# Mutating a minibinder against a bacterial PDZ domain-containing protein

The target is a bacterial PDZ domain-containing protein.

Target sequence: MLKIKFFLFYLTISISYGFPPIKLDDVDTFIISKYLGDTSYVKTLLDDDFKYYHTPYIGLGVKSNYVDGSLLVTRVINDSIRAYLNVGDRIYEHNGKIIDSLGLSTNGAVGEIQKLVIVKKGDSLFNEIMIPISENQYIDDKTTFLESIIRYNDVWYDFDLDIKDIIIKKNKIVVYYKWEGSKIEMGDVYSFSAIEIYTLNKKRNRILKIEGIWSEKQFRDQFN

Starting binder: RRRFRFDDDDIRSLLEKYLIDSLGLDLDDEDDLDLLEDILDMFADFSGYGYFFDFDDDDDESII

Modelled complex:
Amino acid sequence: MLKIKFFLFYLTISISYGFPPIKLDDVDTFIISKYLGDTSYVKTLLDDDFKYYHTPYIGLGVKSNYVDGSLLVTRVINDSIRAYLNVGDRIYEHNGKIIDSLGLSTNGAVGEIQKLVIVKKGDSLFNEIMIPISENQYIDDKTTFLESIIRYNDVWYDFDLDIKDIIIKKNKIVVYYKWEGSKIEMGDVYSFSAIEIYTLNKKRNRILKIEGIWSEKQFRDQFN
Amino acid sequence: RRRFRFDDDDIRSLLEKYLIDSLGLDLDDEDDLDLLEDILDMFADFSGYGYFFDFDDDDDESII
């Protein structure tokens, strides 16, 4: 009798372990575990093709560093921009203005043409290109996302998470939360607000994607 | 640094379009309109948004 109860218990655990539906309490635990850098737990809830979508923005669609009078392109965010700019290209002028340490900001509507003076990677000749302002979105694949969360625990001594609201629509879960943390024990408290949209797979046992929106300017202003 | 314009009409319009598409909202559906309004009200005290989450305030890389 006792051996039969343990067998049924083990079978129940085995059946539910790999494929339990994600519950709302699992979302809370996931967010906490993300900010703890617990990749072992976080990974168990992510689909193999998981992606993290950052907030869309209007611009040129690249990451850059200012180096010796130019912006060195370090990453192409929007694949359509590869027709214009690639990693290792250097931007020297924008709309007739020489690039300085303040970098480059675009003003204008999507599709508005920007004139750049660039040097392609491995070249020495200046080229003038015409590139449209676009809608762009930084997207992390599963590997990049897991690498990024490892460092949260290295930066922050502790934090508190306050989930303000959860809204469910079909296979999507919208979570609004406030995060508060400190870099050292009993140090200053810094905070941000975030909205994350969780899209579950058809079986509702894995997260296909997260779309995040957070109060970055509000957060950054606390350090000034 | 980064460009922040939550109160910019273009940025707000981009975000509204993004939320409608992401959540599959039907603007003729009253419940979907209420959901959109509820989410936009959550942004009431946001003063900007980021292109990716970054805990380091000494950032020498920028998204353009």
């Amino acid at each position: 009798m006792l051996k039969i109860k343990f067998f049924l218990f083990y079978l129940t655990i085995s059946i539910s372990y790999g494929f339990p539906p994600i519950k709302l309490d699992d979302v809370d635990t996931f967010i906490i575990s993300k900010y703890l850098g617990d990749t072992s737990y976080v990974k168990t809830l992510l689909d193999d093709d998981f992606k993290y979508y950052h907030t869309p923005y209007i611009g040129l669609g690249v990451k850059s560093n200012y180096v010796d009078g130019s912006l060195l392109v370090t990453r192409v965010i929007n694949d359509s921009i590869r027709a214009y700019l690639n990693v290792g290209d250097r931007i020297y002028e924008h709309n007739g203005k020489i690039i300085d340490s303040l970098g480059l900001s675009t003003n204008g509507a999507v599709g508005e043409i920007q004139k750049l003076v660039i040097v392609k990677k491995g070249d020495s000749l200046f080229n003038e290109i015409m590139i449209p302002i676009s809608e762009n979105q930084y997207i992390d694949d599963k590997t990049t996302f897991l690498e990024s969360i490892i460092r949260y625990n290295d930066v922050w001594y502790d934090f508190d998470l306050d989930i303000k609201d959860i809204i469910i629509k079909k296979n999507k879960i919208v979570v609004y939360y406030k995060w508060e943390g400190s870099k050292i024990e009993m140090g200053d408290v810094y905070s941000f607000s975030a909205i994350e949209i969780y899209t579950l797979n058809k079986k509702r046992n894995r997260i296909l994607k997260i779309e995040g929106i957070w109060s970055e300017k509000q957060f950054r202003d606390q350090f000034n | 640094r980064r460009r922040f314009r939550f109160d910019d009409d273009d940025i707000r319009s981009l975000l509204e379009k993004y939320l409608i598409d992401s959540l599959g909202l039907d603007l003729d559906d009253e419940d979907d309109l209420d959901l959109l309004e509820d989410i936009l009200d959550m942004f009431a005290d946001f003063s900007g948004y980021g292109y990716f989450f970054d805990f380091d305030d000494d950032d020498d890389e920028s998204i353009i």

All structures and binding changes here are computed predictions, not laboratory measurements.

## 1. G50->V + I63->Q

After G50->V + I63->Q, the binder is predicted to bind more loosely than the starting design. In the binder's long loop, G50 makes a backbone hydrogen bond to target T55. Valine loses it and only grazes target W214 and S215, perhaps because the loop needs glycine's flexibility. In the binder's terminal strand, Q63 stays against target Y57 and I77 but gives up isoleucine's contact with target K63.

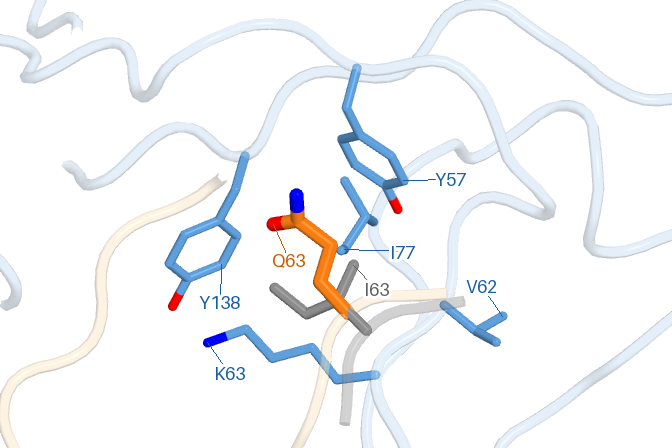
I63->Q near target Y57, K63 and I77, with the old side chain gray, the new one orange and target residues blue. In every panel, a dashed line is a polar contact in that particular model; a bond that most other predictions lack is treated as absent in the text.

## 2. F43->W + F46->W

F43->W + F46->W yields a binder expected to grip less firmly than the starting design. Position 43, in the binder's second helix, keeps target I213 but loses I195. Position 46, in the following loop, trades target S215 for I195. The whole binder shifts and sheds contacts elsewhere, which suggests that this patch cannot comfortably fit both larger rings.

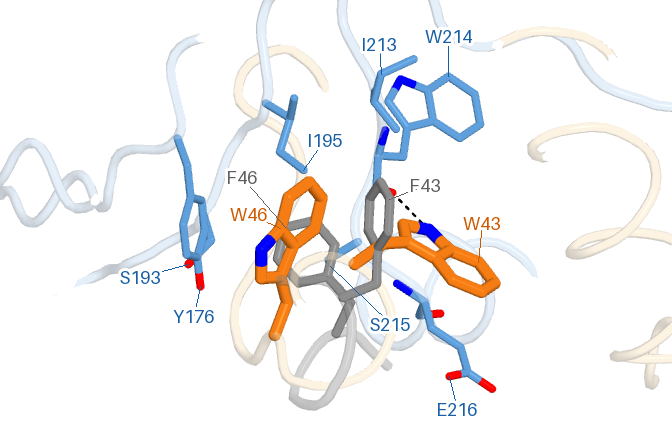
F43->W and F46->W beside target Y176, I195, I213 and W214.

## 3. R3->K + Y18->F + F46->M

In predicted binding, the R3->K + Y18->F + F46->M variant is severely impaired relative to the start. It cannot be placed reliably on the target, so only the old contacts offer clues. Binder R3 has no stable partner. In the first helix, Y18->F removes a hydroxyl from a residue that hydrogen-bonds to target Q137 and E211, while F46->M removes a ring nestled against target Y176, I213 and W214. Either loss could matter.

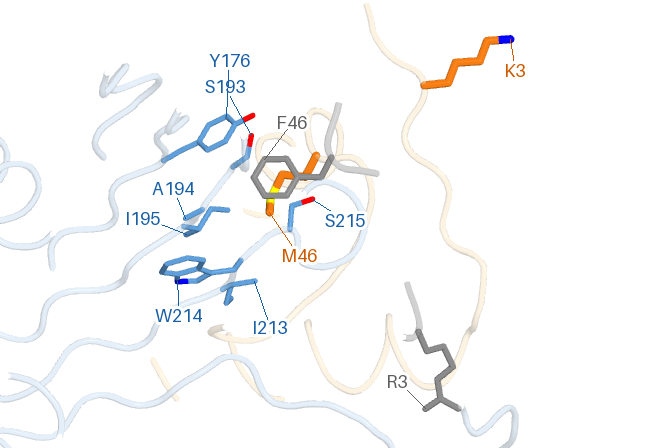
F46->M and R3->K, with target Y176, I195, I213 and W214 drawn.

## 4. I11->Q + Y18->M + F52->A

Adding I11->Q + Y18->M + F52->A to the starting binder is predicted to tighten binding. In the first helix, I11 has no lasting contact, whereas glutamine reaches target Y57 and I58. Binder M18 gives up tyrosine's hydrogen bonds but keeps target P56 and gains I213, nonpolar partners that suit its flexible side chain. In the loop, A52 exchanges the ring's contacts with target H54 and Y138 for a backbone hydrogen bond to target W214.

No single mutation can take the credit, and all three carry forward in the best design so far.

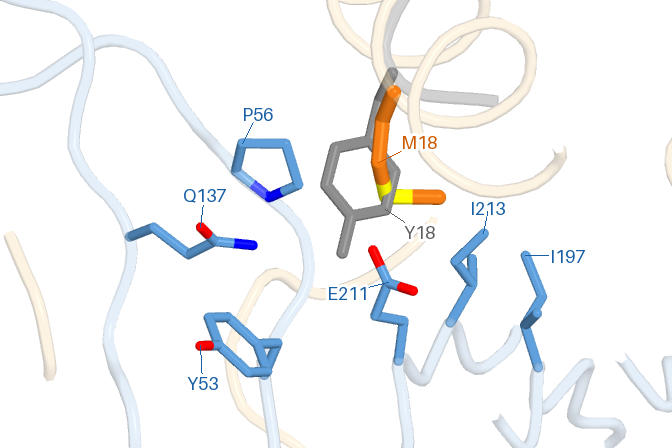
Y18->M among target P56, Q137, E211 and I213.

## 5. I39->V + F53->Y + I64->L

With I39->V + F53->Y + I64->L, modelled binding is looser than for variant 4. Binder position 39 only brushes the target either way, and L64 keeps the strand's backbone hydrogen bonds while adding contacts with target S64 and L71. The likelier culprit is in the loop: F53 sits among target Y35, Y152, F192 and W214, but tyrosine finds no stable contact. That aromatic cluster may have no place for a hydroxyl.

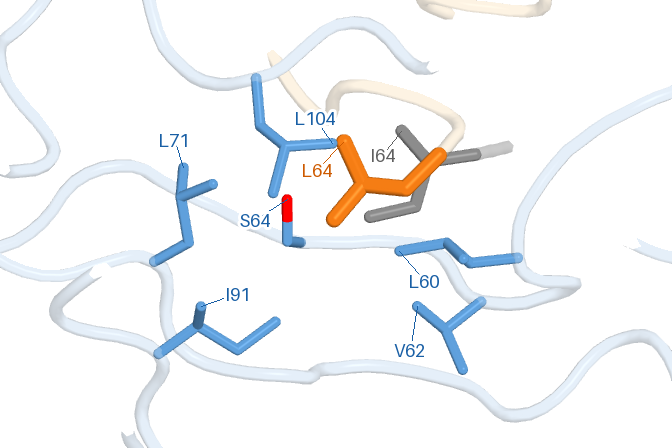
I64->L beside target L60, V62, L71 and L104.

## 6. L35->W + M42->F

L35->W + M42->F, both in the second helix, gives a weaker predicted grip than variant 4. Binder W35 keeps leucine's partners, adds target V174 and hydrogen-bonds to target Y176. Binder F42, however, leaves target D165, I167 and Y176, touching just S193 and I195. A rigid ring may follow this surface less well than methionine does.

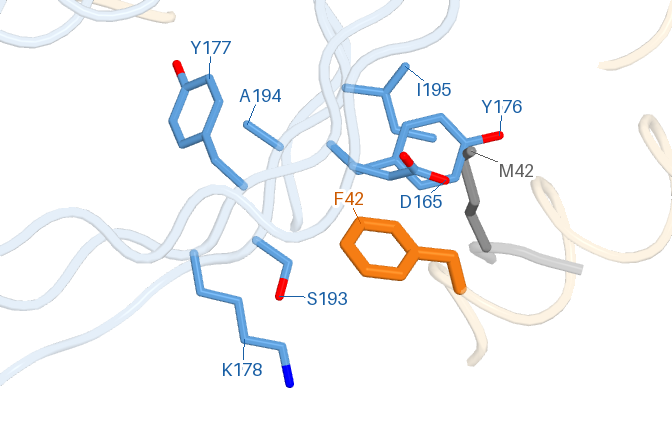
M42->F near target D165, Y176, S193 and I195.

## 7. D10->P + L19->V

In computed binding, the D10->P + L19->V variant improves on variant 4. Binder D10 rests against target A109, and proline extends that contact to G108. Proline is often tolerated near the start of a helix, and here it may stiffen the backbone while offering a nonpolar face to the target's loop. Further along the helix, V19 loses leucine's faint contact with target I197.

These small contact changes do not fully explain the gain. Both mutations carry forward, making this the best design so far.

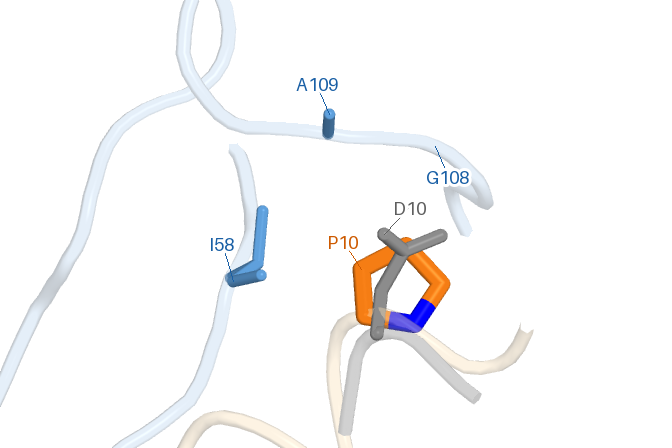
D10->P next to target I58, G108 and A109.

## 8. M42->Q + F46->M + D57->R

Adding M42->Q + F46->M + D57->R to variant 7 is expected to weaken binding. The more polar Q42 loses target D165 and I167, and M46 loses target Y176 and I213 while picking up I195. In the loop, D57 forms a salt bridge with target K183 and leans on target F223. Arginine gives up both and lands near target R151, where the positive charges probably repel.

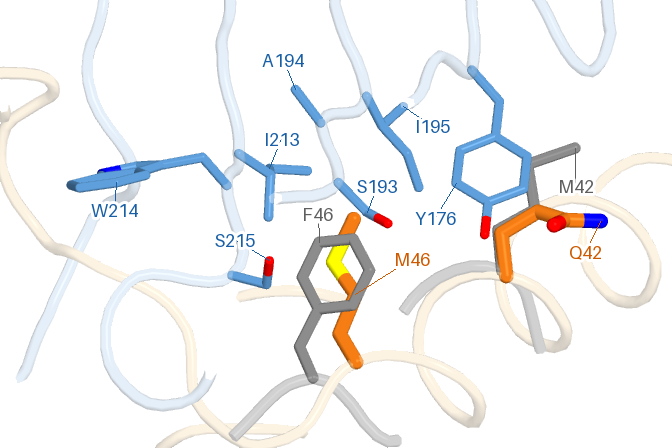
F46->M and M42->Q beside target Y176, I195, I213 and W214.

## 9. M42->Q + F46->M + D56->N

After M42->Q + F46->M + D56->N, the binder is predicted to hold more loosely than variant 7. Binder Q42 again loses target D165 and I167, and M46 keeps target I213 this time but loses Y176 and A194. In the loop, N56 touches target V155, where aspartate has no steady partner. Since binder D57 is untouched, suspicion falls on the two mutations shared with variant 8.

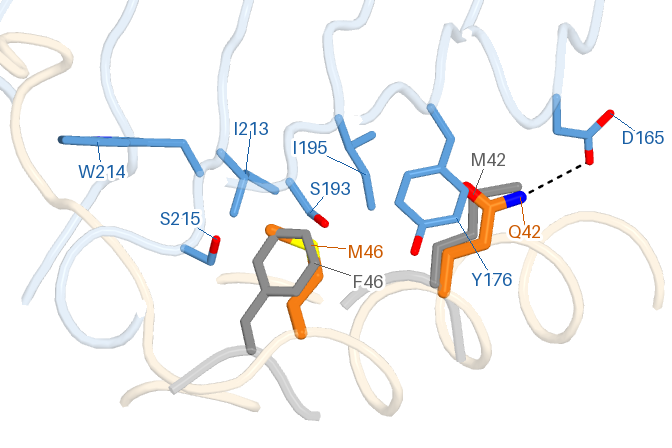
F46->M and M42->Q near target D165, Y176, I213 and S215.

## 10. M42->Q + D57->R

M42->Q + D57->R yields a binder whose modelled grip is less firm than that of variant 7, even with F46 retained. Binder Q42 now hydrogen-bonds to target Y176 but still lacks methionine's reach to D165 and I167. Binder R57 again forfeits the salt bridge to target K183 and only skims target R151. The new hydrogen bond apparently cannot cover these losses.

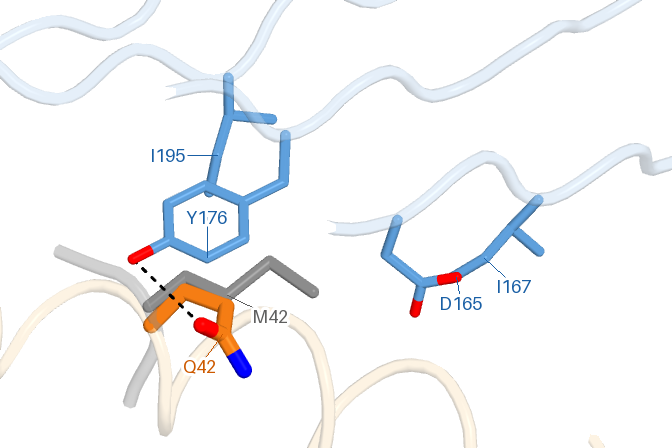
M42->Q among target D165, I167, Y176 and I195.

## 11. F55->D + D56->N

Binding-wise, the F55->D + D56->N variant is predicted to be impaired relative to variant 7. Binder F55 sits in an aromatic pocket made of target Y35, Y152, W156, W179, F192 and F219. Aspartate replaces all that packing with a hydrogen bond to W156, while binder N56 hydrogen-bonds to target R151. A small, charged side chain is probably a poor substitute for a ring here.

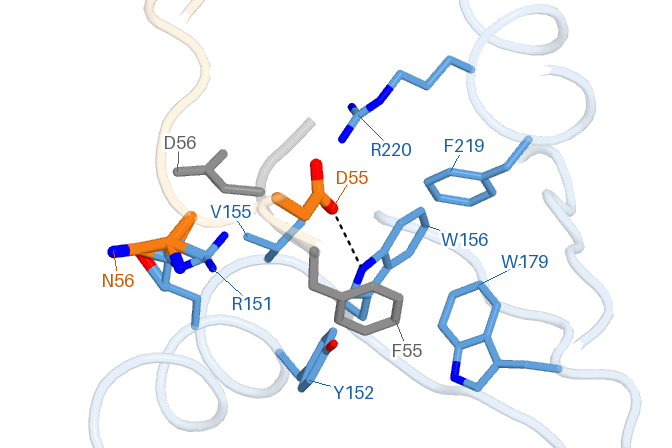
F55->D and D56->N near target R151, Y152, W156 and W179.

## 12. F53->P + F55->Y

Adding F53->P + F55->Y to variant 7 makes computed binding weaker. Binder P53 touches target H54 and W214 but no longer reaches Y35, Y152 or F192. Binder Y55 leaves most of its pocket, keeping target Y152 and meeting H54 and S148 instead. As in variant 5, a tyrosine fails to hold phenylalanine's place, though here the proline may also reshape the loop.

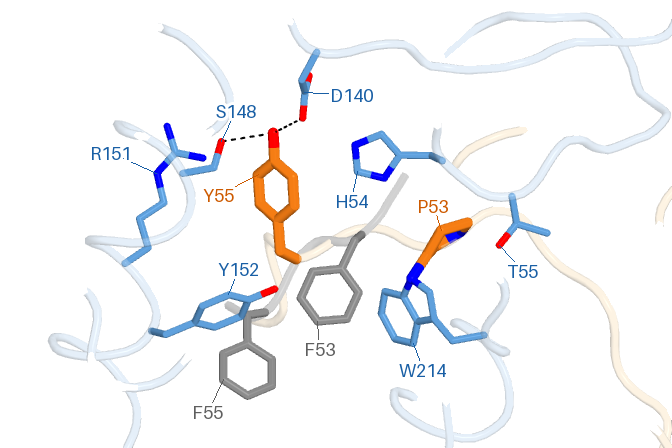
F55->Y and F53->P beside target H54, S148, Y152 and W214.

## 13. M42->Q + F55->D

After M42->Q + F55->D, the binder is expected to bind far more loosely than variant 7. Binder Q42 retains only target Y176, D55 has no stable contact, and the backbone hydrogen bond between binder G48 and target E216 disappears. Each mutation appears in less damaging combinations above, so weakening the helix and the loop's aromatic anchor together may compound the harm.

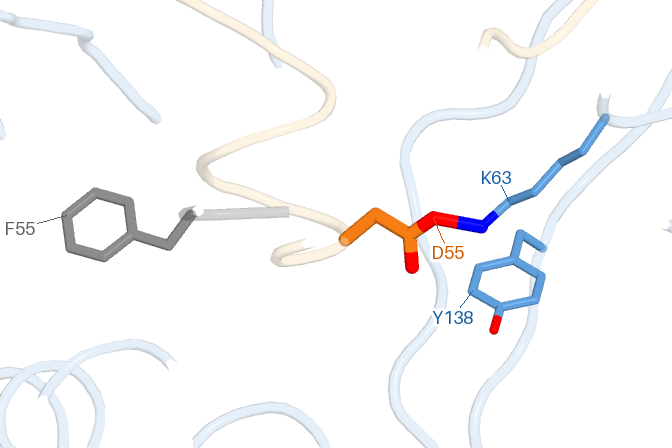
F55->D with target K63 and Y138, the old binder laid onto the new pose.

## 14. L15->I + S22->N + A52->Y

L15->I + S22->N + A52->Y produces a binder predicted to grip less firmly than variant 7. In the first helix, I15 swaps target P56 for I213, and N22 keeps serine's links to target K172 and E211 while adding a hydrogen bond to K172. The binder's new Y52 adds target H54 to the existing contact with Y138. Elsewhere, binder I39 loses target V174 and binder Y51 loses target T55. With gains alongside losses, the contacts give no clear explanation.

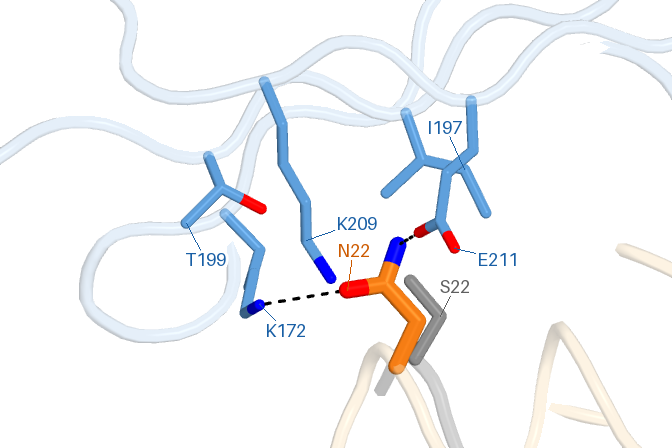
S22->N near target K172, I197 and E211.

## 15. L15->I + Y49->R

In modelled binding, the L15->I + Y49->R variant falls behind variant 7. Binder I15 again trades target P56 for I213. In the loop, Y49 lies against target I213, whereas arginine makes a backbone hydrogen bond to target S215 instead. Its neighbors suffer too: binder F46, G48 and Y51 lose their contacts with target S215, E216 and T55, respectively, suggesting a less well-seated loop.

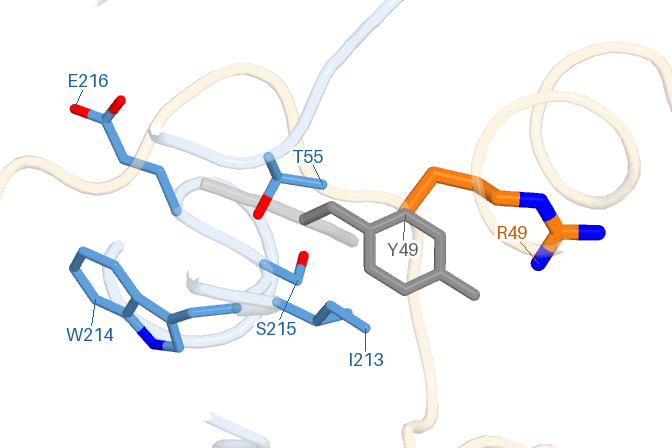
Y49->R beside target T55, I213, S215 and E216.

## What this target wants from a binder

The best design overall is variant 7, which carries D10->P + I11->Q + Y18->M + L19->V + F52->A. Its interface is confidently modelled, and it is predicted to bind far better than the start.

Final sequence: RRRFRFDDDPQRSLLEKMVIDSLGLDLDDEDDLDLLEDILDMFADFSGYGYAFDFDDDDDESII

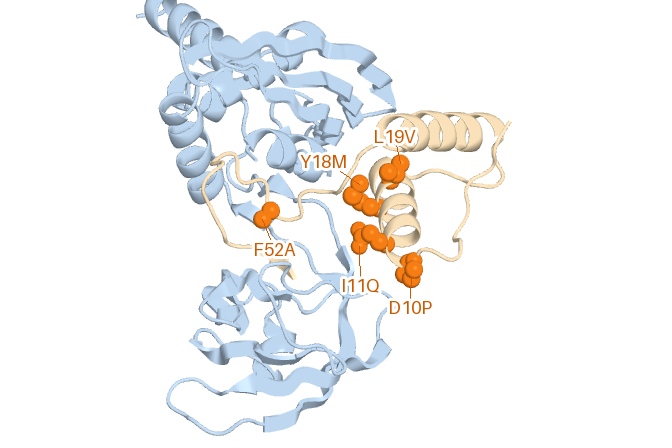
The final complex, with the target pale blue, the binder pale orange and the side chains that differ from the start as orange spheres.

Because every variant combines mutations, lessons about single positions are inferences. In the binder's first helix, the predictions favor proline at 10 against target G108 and A109, glutamine at 11 hydrogen-bonding to the backbone of target P56 and I58, and nonpolar L15 and M18 against target P56. Further along, they favor flexible methionine at 42 and phenylalanines at 43 and 46, covering the target's strands around Y176, I195 and I213.

In the binder's loop, they favor glycine at 50, tyrosine at 49, a small residue at 52, phenylalanines at 53 and 55 for the target's aromatic pocket, and an acid at 57 facing target K183. The terminal strand pairs with the target's backbone and presents nonpolar I63 and I64.

The predictions disfavor bulkier rings across binder positions 42, 43 and 46, glutamine at 42, methionine at 46, added polarity at 53 or 55, and a positive charge at 57. Above all, they argue against giving up nonpolar packing at 42 and 55 together.